# Mutating a minibinder against a Kingella GIY-YIG catalytic domain protein

The target was a GIY-YIG catalytic domain protein from Kingella.

Target sequence: MWCVYLIWCANNSLYCGITNHVARRWRAHSLGKAARYTKMHRAMEMRVVACCLTRSEASQLEHALKQKTRTEKLAIWNSAKVQAAFVE

Starting binder sequence: MKELIRKFNELTPQMKKSILNWIRYLREESGLSDKEIFDIFAVNVDLYYIVAKKQKAKELKLNQ

Modelled complex:
Amino acid sequence: MWCVYLIWCANNSLYCGITNHVARRWRAHSLGKAARYTKMHRAMEMRVVACCLTRSEASQLEHALKQKTRTEKLAIWNSAKVQAAFVE
Amino acid sequence: MKELIRKFNELTPQMKKSILNWIRYLREESGLSDKEIFDIFAVNVDLYYIVAKKQKAKELKLNQ
Repeated sequence: MWCVYLIWCANNSLYCGITNHVARRWRAHSLGKAARYTKMHRAMEMRVVACCLTRSEASQLEHALKQKTRTEKLAIWNSAKVQAAFVE
Repeated sequence: MKELIRKFNELTPQMKKSILNWIRYLREESGLSDKEIFDIFAVNVDLYYIVAKKQKAKELKLNQ
């Protein structure tokens, strides 16, 4: 099962990614061991946007989400109130 | 409301299944309110709709 997520970073940017293991991916981001971007800008919070996906669906949704403006990503962030802890 | 339902109905069967499985999981496990779950549904439909339109555009080009 694949999920699409957003991470709020300390520089107030939103990082988009996909994973098939939400808790493990969040731990890696929070420790600065998942991506250069979130290591540099410190991951503060992860919210899950969509789950129950194939890998192909997750990749396509990630691409669509990355094309959104910051304002659009903020709207999605504010609506997607699913913390990583709810997805196991 | 009518626009959101129209977009949902234009999604592929797999996309609809994926959205509804996610929504069912949230209703059973998350403790989110009905309004919060509806907002998540709307966001998911809009994102999938972009993907569905891109897939249709690619299919039309391949058939040329």

All structures and binding outcomes described here were computed, not measured.

Mutant 1. S18A and E36K, made together in the starting binder, were predicted to make it bind the target far worse. Binder S18, in helix 2, had formed hydrogen bonds with target E57 and the backbone of target C52, while binder E36, in helix 3, had only grazed target S79 and K81. The mutant could not be placed reliably on the target, so its contacts were unknown. Alanine lacks serine's hydroxyl, and the new lysine might have repelled target K81, but neither effect was tested alone. The starting binder remained the template, meaning the best design so far and the basis for the next mutant.

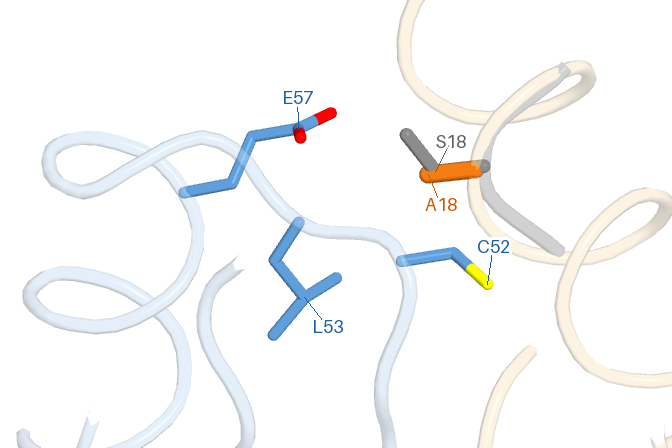
Binder S18A, with the mutant overlaid on the starting pose, showing the old side chain in gray, the new one in orange and target C52, L53 and E57 in blue. Only one of the repeated predictions is pictured each time, with dashes for its possible hydrogen bonds; the text follows the consensus of the predictions, so the two can differ.

Mutant 2. For Y48W, the prediction was better binding. In binder helix 3, Y48 had rested against target L53 and L61, whereas W48 lay against target E57 and L61. Tryptophan's broader ring may have covered this leucine and the hydrocarbon part of the glutamate more effectively. Elsewhere, binder Q14 gained a hydrogen bond to target E57, and binder W22 and L47 picked up contacts with target V49 and A64, respectively. Binder S18 and W22 lost their contacts with target C52, and binder V51 left target L61. The benefit may therefore have come partly from a resettling of the whole interface. Y48W was carried into the template.

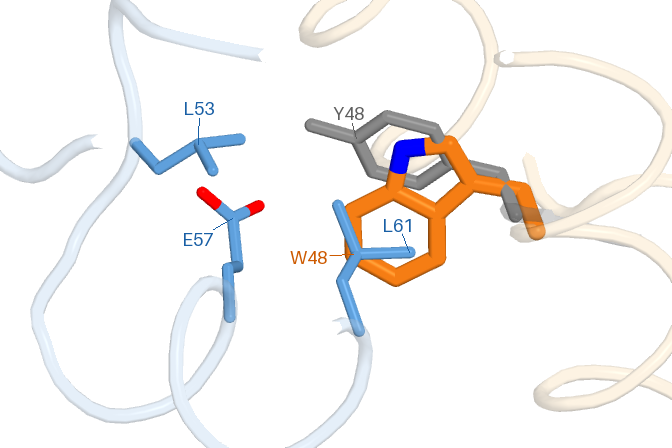
Binder Y48W with target L53, E57 and L61.

Mutant 3. With D39K installed, the binder was expected to be about equivalent to the template. Both aspartate and lysine at this helix 3 position only brushed target S79, although binder Y25 gained a contact with target V87. Indifference to a charge reversal suggested that position 39 had no important charged partner. The mutation was not kept.

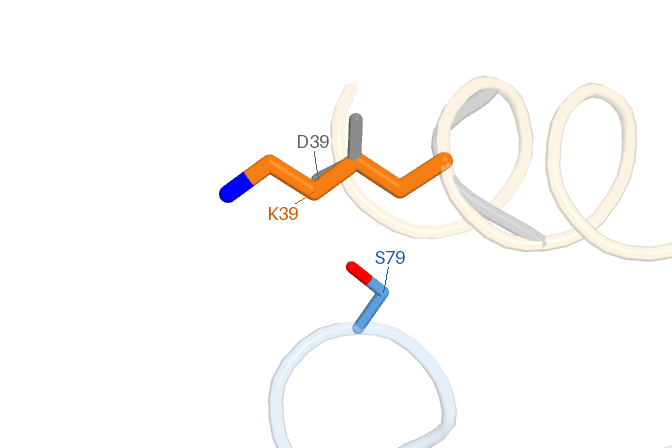
Binder D39K with target S79.

Mutant 4. Adding W48R and I50R was predicted to weaken binding. In helix 3, binder R48 still reached target L61 but lost the tryptophan's contact with target E57. Binder I50 had sat against target A64, while R50 brought a positive charge near the similarly charged target K68. Binder helix 2 regained contacts with target C52, but binder W22, L47 and V51 lost contacts with target V49, L65 and Q60, respectively. Either the missing aromatic surface or charge repulsion could have been responsible, and the template was left unchanged.

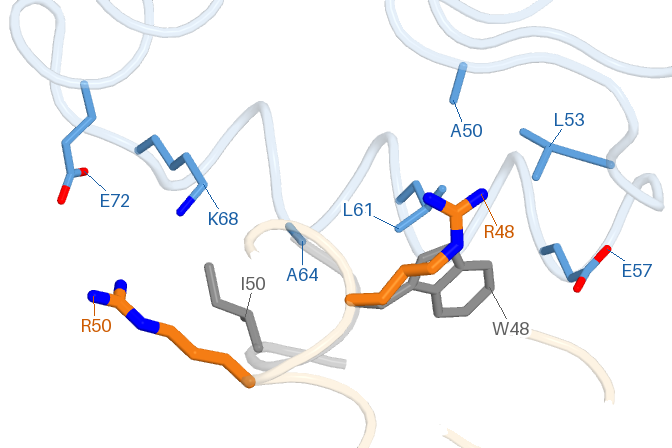
Binder W48R and I50R with target A50, L53, E57, L61, A64, K68 and E72.

Mutant 5. Once K54Q was made, the modelled binder held the target about as tightly as the template did. Binder K54, in helix 3, had made only glancing contact with target H63 and Q67. The glutamine formed a hydrogen bond with target Q67, but neighboring binder Q55 lost its bond to target Q60. One polar contact had apparently been traded for another, and K54 was retained.

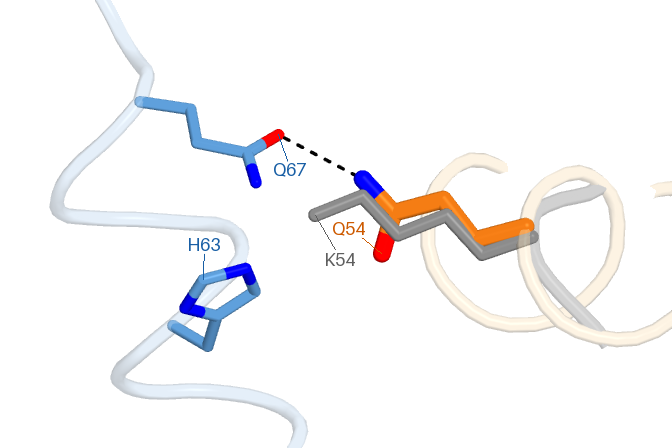
Binder K54Q with target H63 and Q67.

Mutant 6. L47F was predicted to make the binder bind far worse. Binder L47 had nestled against target A64 and L65, where the two helices met. Phenylalanine kept the contact with target L65 and reached target V49, L61 and K68, but left A64. Binder I50 also lost target A64, and binder W22 exchanged target V49 for C52. The rigid ring was probably too bulky for this spot and displaced its neighbors, a reminder that touching more residues need not mean fitting better. The template kept L47.

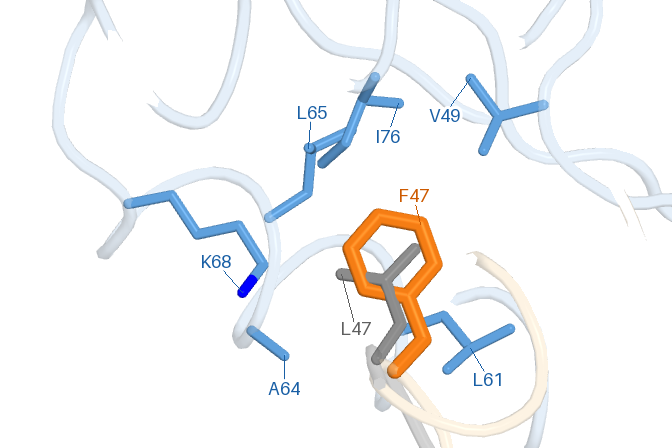
Binder L47F with target V49, L61, A64, L65, K68 and I76.

Mutant 7. For S18R with W48F, the prediction was essentially no change in binding. In place of serine's hydrogen bond to target E57, binder R18 formed a salt bridge with it and lay along both E57 and target L53. Binder F48 touched target L53 and L61, as the original tyrosine had, giving up tryptophan's contact with E57. Binder Y25 gained contacts with target V87 and E88, and binder D39 with target S79. A gain at position 18 might have offset a loss at position 48, though the pair could not establish that. Neither mutation was kept.

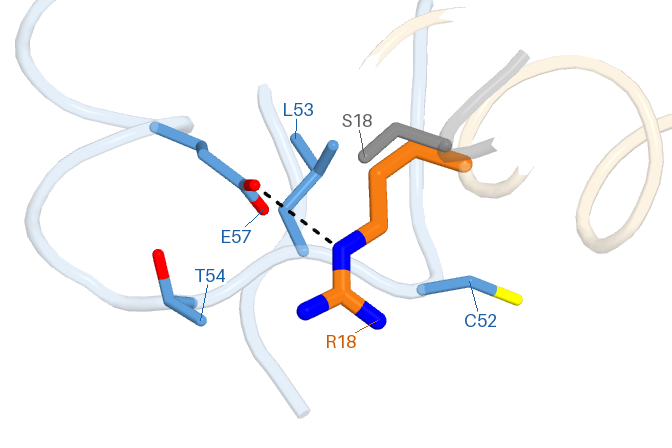
Binder S18R with target C52, L53, T54 and E57.

Mutant 8. With N21H installed, the binder was computed to be on a par with the template. Binder N21, in helix 2, had skimmed target C52, and the histidine ring settled more fully against it. This extra contact with a target loop seemed to be worth little, so N21 stayed.

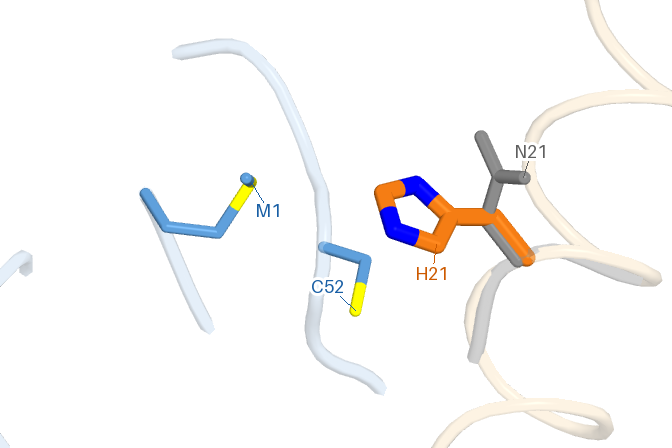
Binder N21H with target M1 and C52.

Mutant 9. Adding S18K and E29H was predicted to tighten binding. Where binder S18 had offered target E57 a hydrogen bond, K18 formed a salt bridge and lay against target L53 and E57. Lysine suits such a site because its hydrocarbon stem can cover a leucine while its charged tip meets a carboxylate. At the end of binder helix 2, H29 grazed target F86 just as E29 had. Binder Y25 also gained a hydrogen bond to the backbone of target E88, and binder D39 and I40 gained contacts with target S79 and V82, respectively. The contacts pointed toward K18, but a contribution from H29 could not be excluded. Both mutations entered the template.

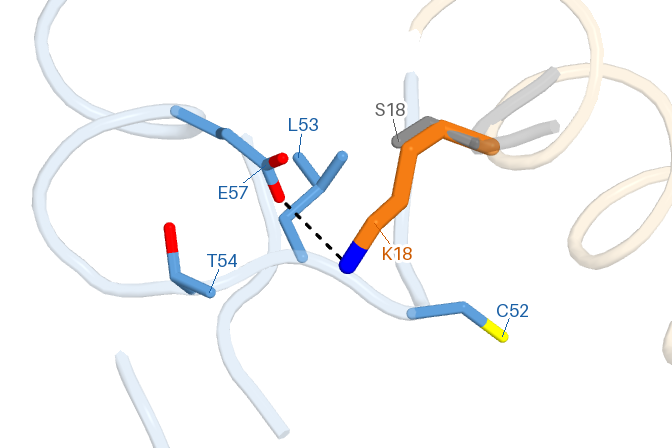
Binder S18K with target C52, L53, T54 and E57.

Mutant 10. Once K18E was made, the binder was expected to hold the target far more loosely than the template did. Binder E18 still lay against target L53 and E57, but the salt bridge had given way to two negative charges side by side. Because this was a single mutation and the packing partners were unchanged, it gave good grounds to infer that charge mattered at position 18. K18 was retained.

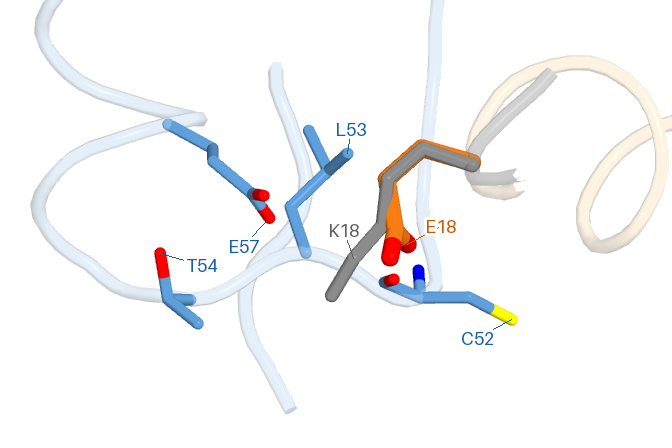
Binder K18E with target C52, L53, T54 and E57.

Mutant 11. L11I and K35E together were predicted to make no real difference to binding. Neither binder position 11, in a loop, nor position 35, in helix 3, touched the target consistently before or after mutation. A salt bridge appeared between binder D46 and target K68 without any evident benefit. The template was unchanged.

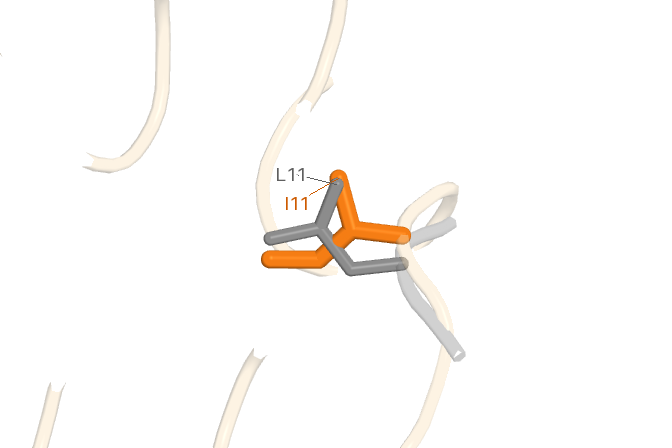
Binder L11I, with no target residue near enough to be drawn.

Mutant 12. For L26M, the prediction was worse binding. Binder L26, in helix 2, had sat against target V82, whereas the longer, more flexible methionine reached target Q83 and F86 instead. Binder W22 also left V82 for Q83, and binder I40 and L32 gained contacts with target Q83 and V82, respectively. Binder Y25 lost its hydrogen bond to target E88, and binder D39 lost target S79. Branched leucine probably fitted the valine better and helped seat this C-terminal stretch of the target. L26 stayed in the template.

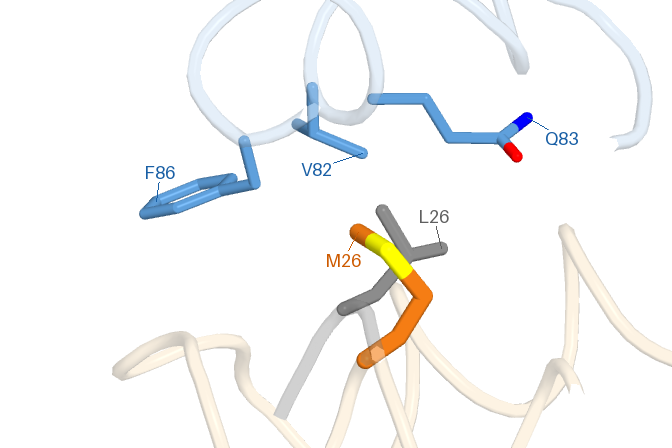
Binder L26M with target V82, Q83 and F86.

Mutant 13. With H29Q and L32E installed, the modelled binder was inferior to the template. Binder Q29 brushed target F86, as histidine had. In the loop following binder helix 2, L32 had lightly touched target K81 and V82, while E32 only skimmed V82. Binder S30 lost its contact with target F86, although binder D46 gained a salt bridge with target K68. A charge beside this hydrophobic patch may have been unfavorable, but the faint contacts did not settle which mutation was responsible. Neither was kept.

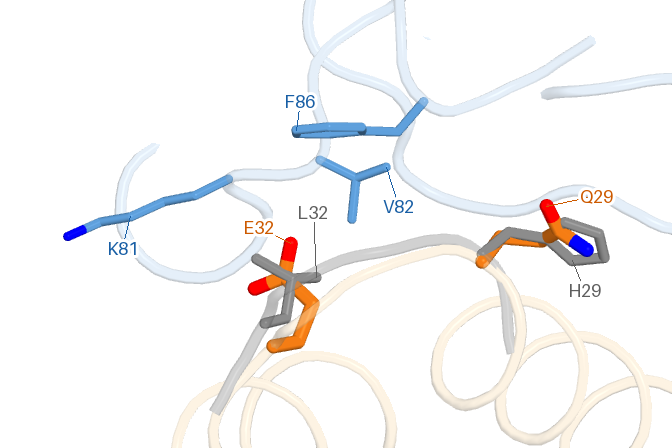
Binder L32E and H29Q with target K81, V82 and F86.

Mutant 14. Adding K18R and D34E left predicted binding about the same. Binder R18 reproduced lysine's contacts with target L53 and E57, including the salt bridge, while position 34 in binder helix 3 had no lasting contact with the target in either form. This suggested that either long, positive side chain could serve at position 18. The template kept K18 and D34.

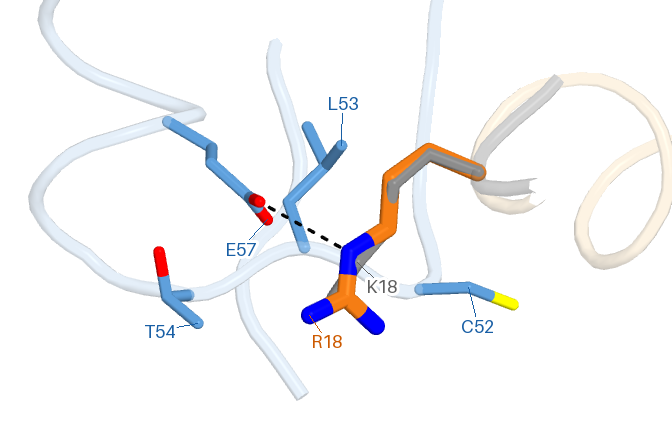
Binder K18R with target C52, L53, T54 and E57.

Mutant 15. Once N21S was made, the binder was expected to grip the target much as the template did. Binder S21 sat more closely against target C52 than asparagine had, and binder K18 gained a hydrogen bond to the backbone of that cysteine. As with histidine earlier, closer contact brought no clear reward, suggesting that position 21 was permissive. The mutation was not carried forward.

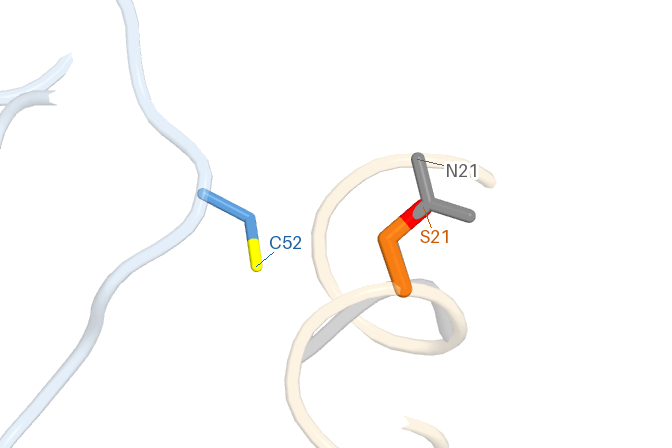
Binder N21S with target C52.

Mutant 16. Q55E was predicted to leave binding essentially unchanged. Both glutamine and glutamate at this position in binder helix 3 formed a hydrogen bond with target Q60. A neutral amide can donate a hydrogen bond to either side chain, which may be why the added charge mattered little. Q55 was retained.

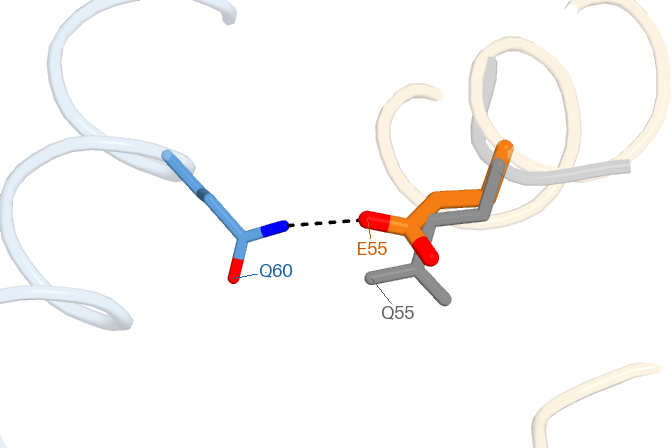
Binder Q55E with target Q60.

Mutant 17. For D39Y, the prediction was no appreciable change in binding. Binder Y39 rested against target S79, as D39 did in the template, and the salt bridge between binder D46 and target K68 appeared again. A small polar serine probably offered the aromatic ring little surface to bury. The template was unchanged.

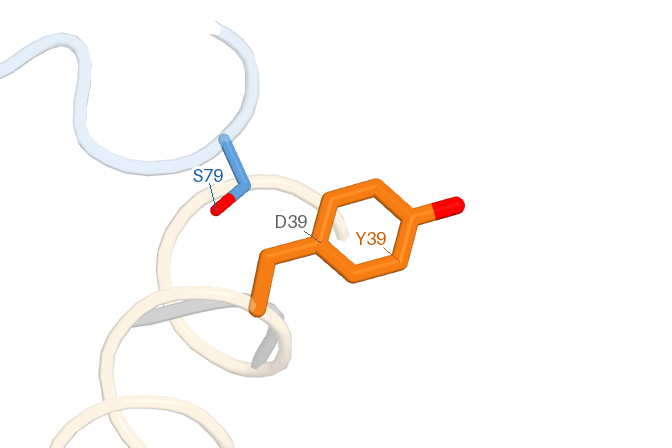
Binder D39Y with target S79.

The best design overall was mutant 9, which carried S18K, E29H and Y48W. It had a confidently modelled interface and was predicted to bind far better than the starting binder.

Final binder sequence: MKELIRKFNELTPQMKKKILNWIRYLREHSGLSDKEIFDIFAVNVDLWYIVAKKQKAKELKLNQ

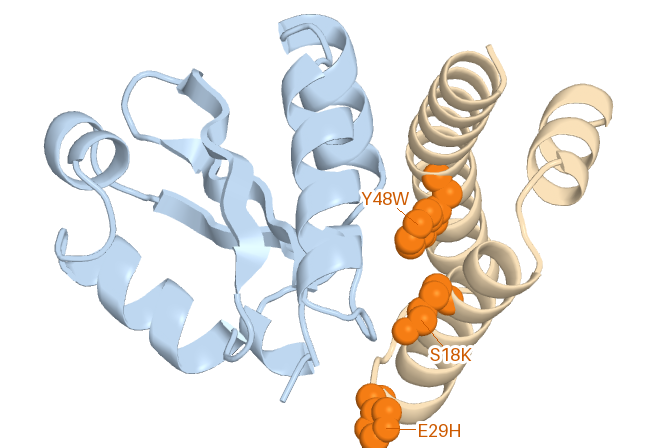
The final complex, with the target in pale blue, the binder in pale orange and the side chains that differed from the start as orange spheres.

For this target, the predictions favored a long, positive side chain at binder position 18, lysine or arginine, lying across target L53 and pairing with target E57. They favored tryptophan over tyrosine at binder position 48, against target E57 and L61. Leucine was preferred at binder position 47, against target A64 and L65, and at position 26, against target V82.

Several residues that were never mutated also carried the modelled interface. Binder W22 covered target V48 to C51, V82 and V87, and both it and binder N44 formed hydrogen bonds with the backbone of target V49. Binder Y25 met target C52, V87 and E88, while binder I40, V43 and V51 supplied nonpolar contacts with target V82, I76 and Q60, respectively. Binder positions 21, 39, 54 and 55 tolerated the substitutions tried, and extra contacts there brought no predicted gain.

The predictions argued most strongly against a negative charge at binder position 18 and a bulky ring at position 47, and also against methionine at position 26. With less certainty, because these came only in pairs, they disfavored arginine at binder positions 48 and 50, the latter near target K68, as well as S18A with E36K and H29Q with L32E.